Interviewer: What surface does the binder cover on our target, the DNA mimic protein DMP19 C-terminal domain-containing protein from Bacillales?

The target sequence is: MKYKMRIEDLGTKEDIWNAVISAMCEYTFPTENEIANDTYMVYSYYSELESGGHEGLLNGFSWYIEEVGIVHYLQELTSNLKRIGAIDYSKIVKEYVGELWGLFQALENGEVDEEEFYEVVKKADSKYENLNGKLGELLENYFVIIYRDLIDIEG

The 75-residue starting minibinder is: MMSIRELKEEIKELVEEYEDEEELKEAVLEVVEEFFEENGLSEKSLRIAEKALKENTPGSHKFKQVLNFAYYARR

The predicted pose of the binder on its target:
């Protein structure tokens, strides 16, 4: 069942942004709703990168990556980033996240020093930071397009 | 003022300190509520985040995701 709202609560881009986030907070990823899954994945990428960088992403999604495999995860994430116009972000993911996943697992197993992991994290995070917050703008535009697929508007 | 990174570390410490899950949830929610109010999260958004946080164990992946999601709501 979709998250329910009234049309008067959806008057601005900021209202729509907050509505989609509220729906994502209640959403149990993954489901059969492909648009919700796609939205959850790109917003999770954004929120993890903004709060804790690529290490945060790996910590937050290790459970999912272990379930579906790194190749599948990378295909999903890069495809979803490209769909919203986040081409430069998809390149960062394609260039770094596979290597980072390997190092993350090796670090947890005691097979590498944490310096090796954090040096690659620093490079990936620097590339993300150099894009100057464009992802937030792309997500805002995307939410305006898809919010009706996530929210049941009453009245 | 505390950053969201510092809040996550505080929650981590609370998870290690409390043995009783209900006491842990109460302690974590108090810190989260104060943090979100100081950062200007609207009351409607705060209530939605609190409901979702209460439904998840502090320290779980879903709890952490909801915390991140609500923090980047527009104020």
């Amino acid at each position: 069942m979709k998250y329910k709202m009234r049309i008067e609560d959806l008057g601005t881009k900021e209202d729509i942004w907050n509505a989609v986030i509220s729906a994502m907070c209640e959403y149990t990823f993954p489901t059969e709703n492909e648009i919700a899954n796609d939205t959850y994945m790109v917003y999770s990428y954004y929120s993890e990168l903004e709060s804790g960088g690529h290490e945060g992403l790996l910590n937050g999604f290790s459970w999912y990556i272990e379930e579906v495999g790194i190749v599948h995860y990378l295909q999903e994430l890069t495809s979803n980033l490209k769909r919203i116009g986040a081409i430069d972000y998809s390149k960062i993911v394609k260039e770094y996240v596979g290597e980072l996943w390997g190092l993350f697992q090796a670090l947890e197993n005691g097979e590498v020093d944490e310096e090796e992991f954090y040096e690659v994290v620093k490079k990936a995070d620097s590339k993300y930071e150099n894009l100057n917050g464009k992802l937030g703008e792309l997500l805002e535009n995307y939410f305006v397009i898809i919010y009706r697929d996530l929210i049941d508007i009453e009245g | 003022m505390m950053s969201i990174r510092e809040l996550k570390e505080e929650i981590k410490e609370l998870v290690e300190e409390y043995e009783d899950e209900e006491e842990l949830k109460e302690a974590v929610l108090e810190v989260v509520e104060e943090f979100f109010e100081e950062n200007g999260l609207s009351e409607k958004s705060l209530r939605i985040a609190e409901k979702a946080l209460k439904e998840n164990t502090p320290g779980s992946h879903k709890f952490k995701q909801v915390l991140n999601f609500a923090y980047y709501a527009r104020r």

Designer: A mostly helical one. Binder helix 4 lies across the target's Met24, Cys25, Tyr40 and Tyr43 and a polar stretch including Ser47, Glu48 and Ser51. Helices 1 and 3 touch the edges, and the tail reaches target Trp17 and Asn18. All structures and binding outcomes here are computed, not measured.

Interviewer: Binder Arg74 rests against target Glu14 and Trp17, forms a salt bridge with Glu140 and hydrogen-bonds through its backbone to Asn18. Is R74V likely to hurt the interaction?

Designer: Yes, it is predicted to. Valine only grazes target Asn18, and although binder Arg75 picks up Trp17, binder Tyr72 loses Ser51. Valine probably lacks the reach and charge for this acidic edge.

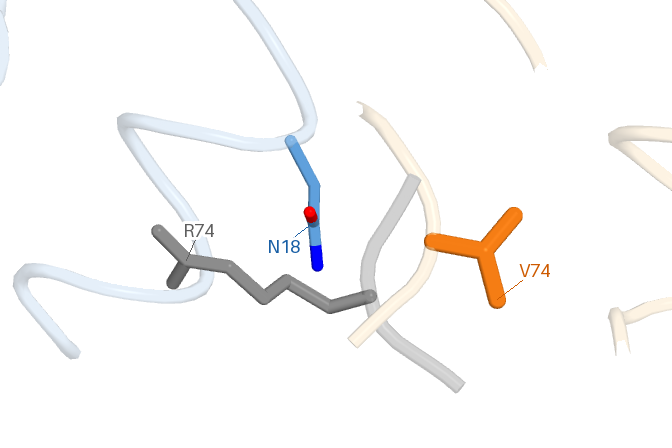
R74V beside target Asn18, with the old binder overlaid on the new pose, the old side chain gray, the new orange and the target residue blue. Dashes in these pictures mark polar contacts in a single prediction; the description keeps to bonds found in a majority of the models.

Interviewer: Binder Tyr72 lies against target Tyr46, Ser47, Glu50 and Ser51, hydrogen-bonding to the backbones of the last two, while its own backbone bonds to Trp17. Characterise the outcome of Y72S.

Designer: Impaired binding is predicted, with no reliable placement of the binder. Serine is presumably too small to replace the ring's packing.

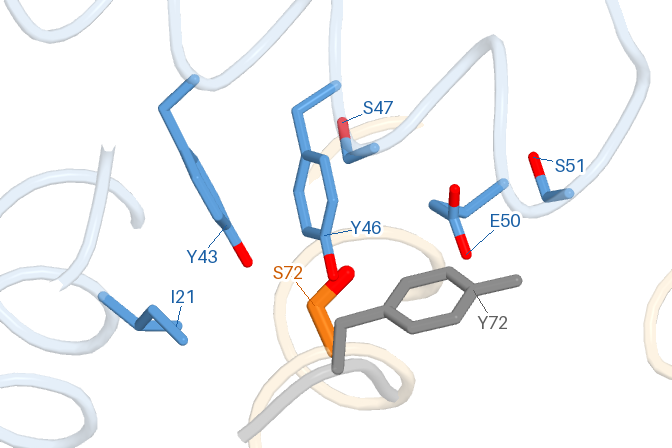
Y72S among target Tyr46, Ser47, Glu50 and Ser51.

Interviewer: Binder Ala52 has no steady target contact, His61 packs and hydrogen-bonds with target Trp63, and Tyr72 sits as before. Does A52L+H61F+Y72F weaken or strengthen the association?

Designer: It weakens the modelled association and leaves the docking uncertain. Lost hydrogen bonds or crowding by leucine could contribute, but no single mutation can be blamed.

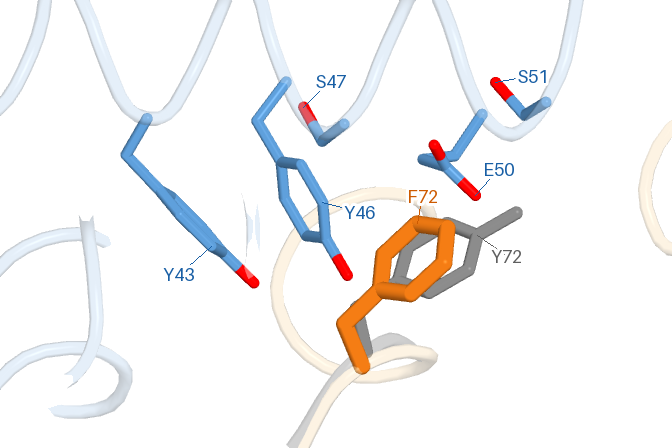
Y72F from the combined design, near target Tyr46, Glu50 and Ser51.

Interviewer: Ala73, in the binder's tail, brushes target Trp17, Asn18, Ile21 and Tyr43. Is A73D a stronger binder than the parent sequence?

Designer: No, it is predicted to be weaker. Aspartate packs and hydrogen-bonds with target Asn18, but a charge near hydrophobic Ile21 may cost more than that bond returns.

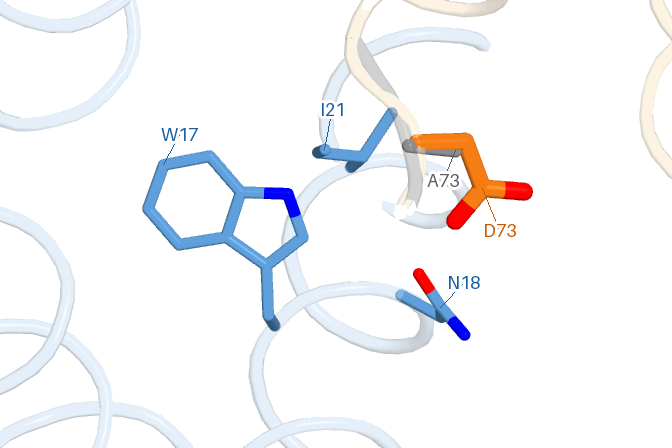
A73D beside target Trp17, Asn18 and Ile21.

Interviewer: Asn68, on binder helix 4, touches target Ser47 and hydrogen-bonds to Glu48 and Ser51. Evaluate N68D against the parent sequence.

Designer: It is expected to underperform badly, and no dependable pose emerges. Replacing the amide removes a hydrogen-bond donor and probably sets a negative charge against target Glu48.

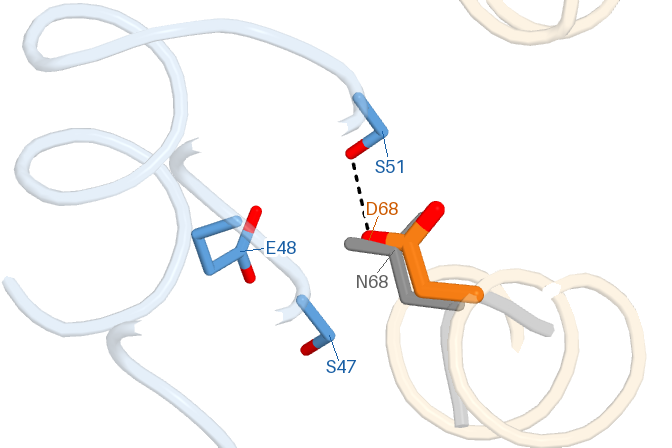
N68D with target Ser47, Glu48 and Ser51.

Interviewer: On that helix, Gln65 packs and hydrogen-bonds with target Tyr40. Binder Phe69 nestles among target Met24, Cys25, Tyr40, Tyr43 and Ser44, and binder Ala70 skims Ile21 and Cys25. Would Q65D+F69M+A70Y hurt?

Designer: Yes, predicted binding falls sharply, and the binder's position is unclear. A shortened polar side chain, a lost ring and added bulk are all plausible causes that this design cannot separate.

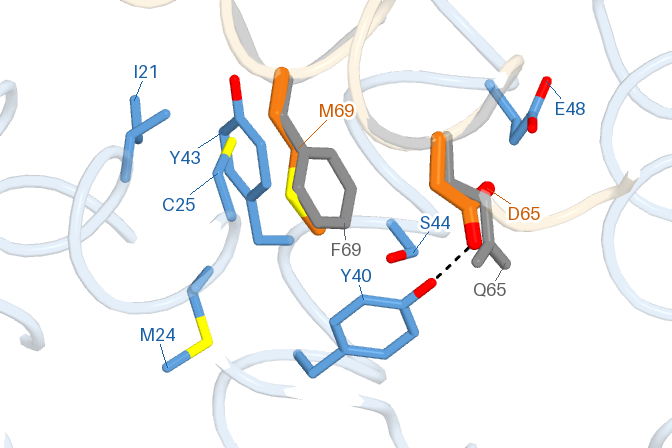
F69M and Q65D near target Met24, Tyr40, Tyr43 and Glu48.

Interviewer: Besides that packing, binder Phe69 bonds through its backbone to target Tyr43. How would you characterise F69A alone?

Designer: Severely impaired binding in the prediction, without a trustworthy pose. A methyl group likely leaves the largely hydrophobic centre of the site unfilled.

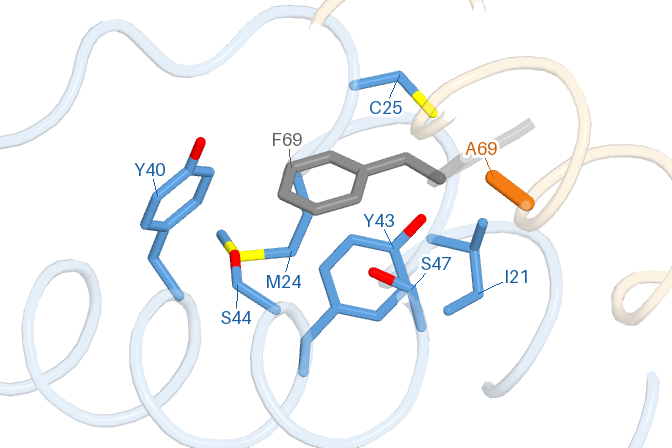
F69A among target Met24, Cys25, Tyr40 and Tyr43.

Interviewer: Ile48, on binder helix 3, leans on target Ser22 and Cys25. Does I48V weaken or strengthen the association?

Designer: It strengthens the computed association, so I48V enters the parent sequence. Valine keeps target Ser22 but gives up Cys25, and those contacts do not explain the gain.

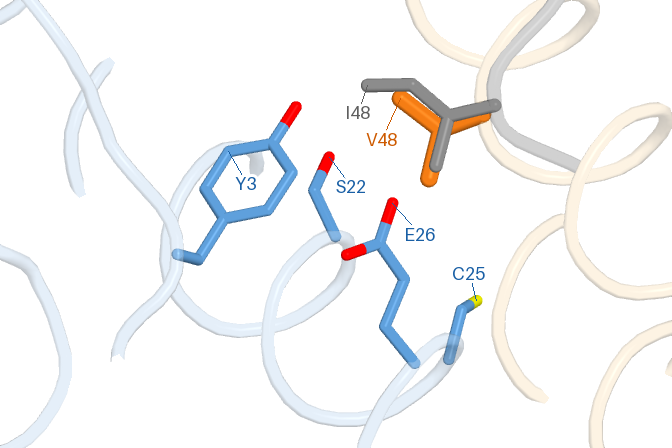
I48V near target Tyr3, Ser22, Cys25 and Glu26.

Interviewer: Binder Ala73 now lightly touches target Trp17, Asn18 and Ile21. Is A73H stronger than this parent sequence?

Designer: No, it is modelled as weaker. Histidine meets target Asn18 and Ile21 and hydrogen-bonds to Ser22 and the Asn18 backbone. Other contacts shift, with binder Asn68 losing its bond to target Glu48, so accommodating the rigid ring may offset the additions.

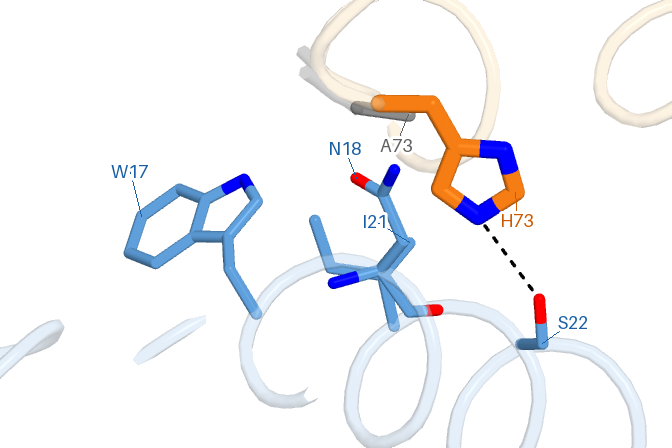
A73H beside target Asn18, Ile21 and Ser22.

Interviewer: Binder Gln65 still packs and hydrogen-bonds with target Tyr40. How does Q65K compare with the parent sequence?

Designer: It is predicted to fall far short. Lysine stays against target Tyr40 and gains a salt bridge to Glu48, but the Tyr40 hydrogen bond goes, as does binder Asn68's bond to Glu48. The charge pair seems a poor substitute for that network.

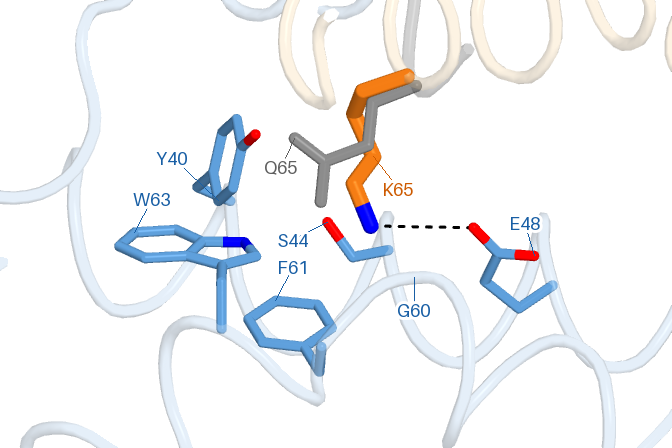
Q65K with target Tyr40, Ser44 and Glu48.

Interviewer: Binder Gln65 meets target Tyr40, binder Tyr72 covers the patch around Glu50, and binder Arg74 touches Glu14, Trp17 and Asn18. Is Q65E+Y72R+R74D likely to hurt?

Designer: Yes, a large loss is predicted, with no convincing docked arrangement. Both new acids may face target glutamates, and an aromatic ring disappears, but their shares are unknown.

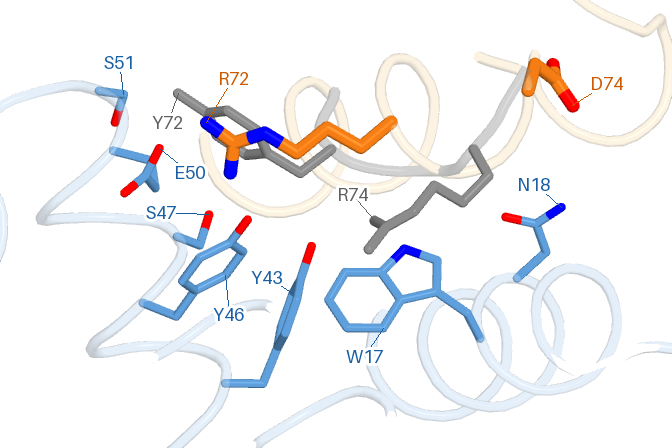
Y72R and R74D near target Trp17, Asn18, Tyr46 and Glu50.

Interviewer: Binder Ala73 remains in glancing contact with target Trp17, Asn18 and Ile21. Characterise the outcome of A73M.

Designer: Greatly improved predicted binding, and it joins I48V in the parent sequence. Methionine settles against target Asn18 and Ile21. Binder Val48 switches from target Ser22 to Cys25, which binder Ala52 releases, and binder Lys51 adds packing on Glu26. A flexible, nonpolar chain probably suits this spot better than aspartate or histidine.

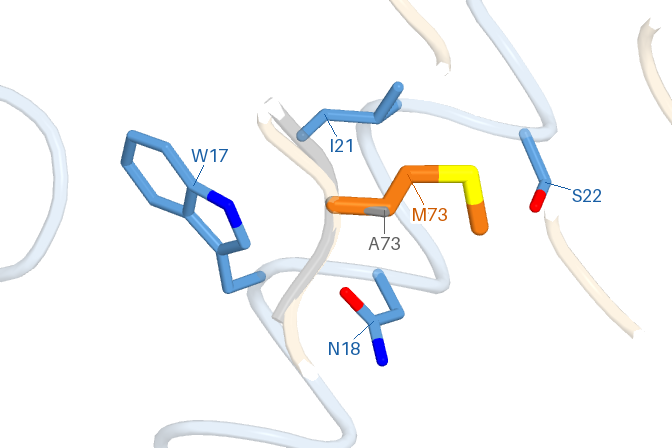
A73M beside target Trp17, Asn18 and Ile21.

Interviewer: Arg5, on binder helix 1, only just reaches target Ser51. Does R5K weaken or strengthen the association?

Designer: Neither appreciably, by prediction, so the parent sequence keeps arginine. Lysine makes no lasting target contact, suggesting that this position contributes little.

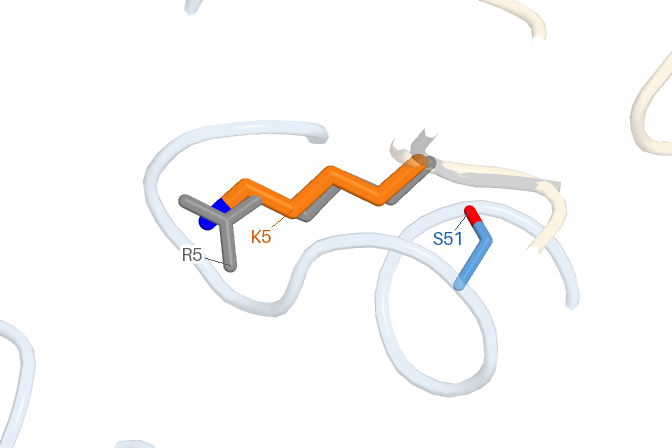
R5K near target Ser51.

Interviewer: Binder Lys44 grazes target Met5, Asn18 and Ser22, binder Val48 touches Cys25, and binder Tyr72 retains its original contacts. Is K44E+V48L+Y72F stronger than the parent sequence?

Designer: Yes, it is computed to be stronger, and all three carry forward. Binder Glu44 skims target Tyr3 and Ser22, while Leu48 spans target Ser22 and Cys25. Binder Phe72 loses target Tyr46 and the hydroxyl's hydrogen bonds but keeps the other contacts. Leucine's broader packing may help, though no mutation is isolated.

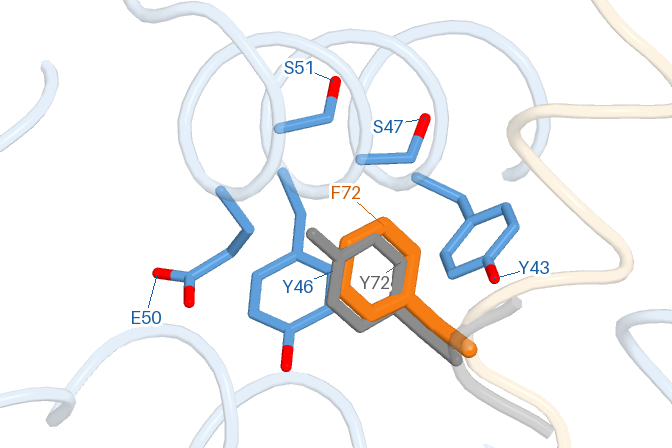
Y72F from this combination, among target Tyr46, Ser47, Glu50 and Ser51.

Interviewer: Binder Gln65 retains its hydrogen bond to target Tyr40. Evaluate Q65I against the updated parent sequence.

Designer: It is expected to do far worse, with no settled pose. Isoleucine cannot make that bond, which suggests, as lysine did, that the amide matters.

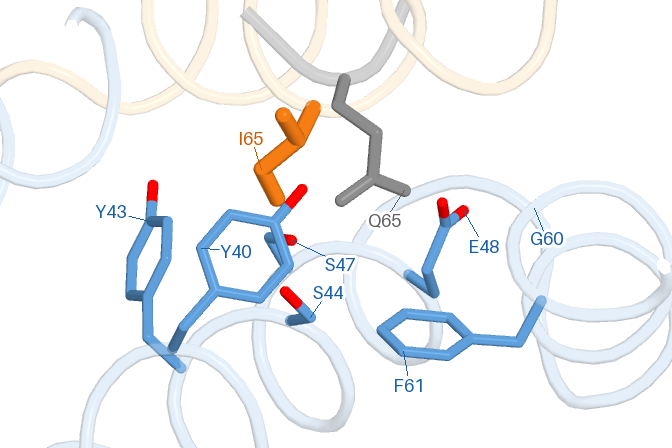
Q65I near target Tyr40, Ser44 and Glu48.

Interviewer: Lys62, on binder helix 4, hydrogen-bonds to the backbone of target Cys25 and Tyr27. Would K62F hurt the interaction?

Designer: Yes, severely in the prediction, and the binder cannot be placed reliably. Phenylalanine has no side-chain donor, so it probably leaves those backbone carbonyls without a partner.

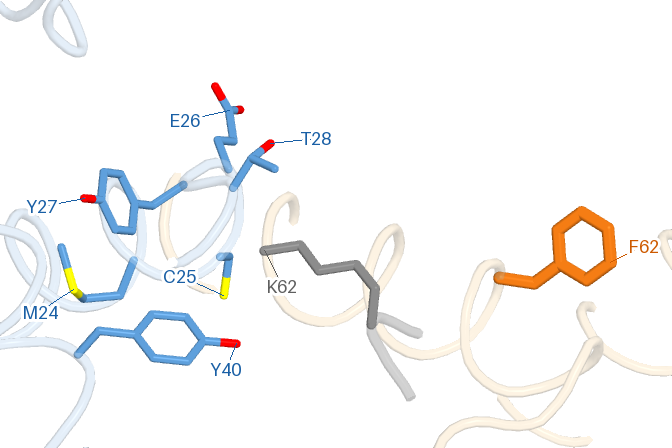
K62F overlaid on the earlier design's pose, near target Cys25, Glu26 and Tyr27.

Interviewer: Which design is best overall?

Designer: The one carrying K44E+I48L+Y72F+A73M, predicted to bind far better than the start.

Its sequence is: MMSIRELKEEIKELVEEYEDEEELKEAVLEVVEEFFEENGLSEESLRLAEKALKENTPGSHKFKQVLNFAYFMRR

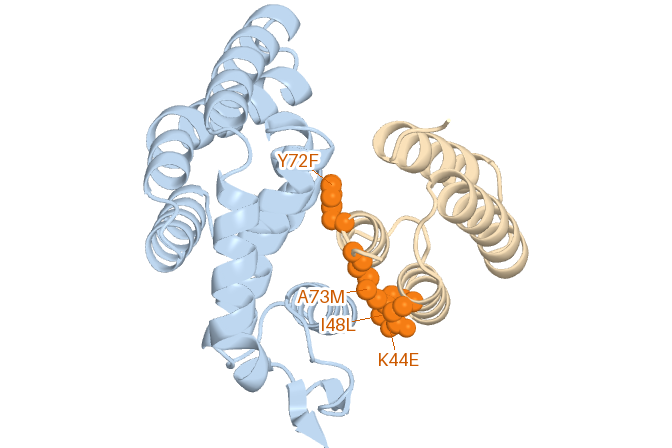
The whole final complex, with the target pale blue, the binder pale orange and side chains that differ from the start as orange spheres.

Interviewer: What does this target want from a binder?

Designer: The predictions favor an aromatic core on binder helix 4, with Phe69 in the hydrophobic centre and a ring at 72, whose hydroxyl is dispensable in at least one combination. Around it they favor hydrogen-bond donors: Lys62 for the target backbone, Gln65 for target Tyr40 and Asn68 for target Ser47 and Ser51.

At the edges, they favor flexible, nonpolar Met73 against target Ile21, long, positive Arg74 near target Glu14 and Glu140, and valine or, in combination, leucine at binder position 48. They argue against small residues at binder positions 69 and 72, aspartate at 68 or 73, and hydrophobic replacements at 62, 65 or 74. They also disfavor histidine at 73 and lysine at 65, whose new polar contacts come at the expense of existing ones.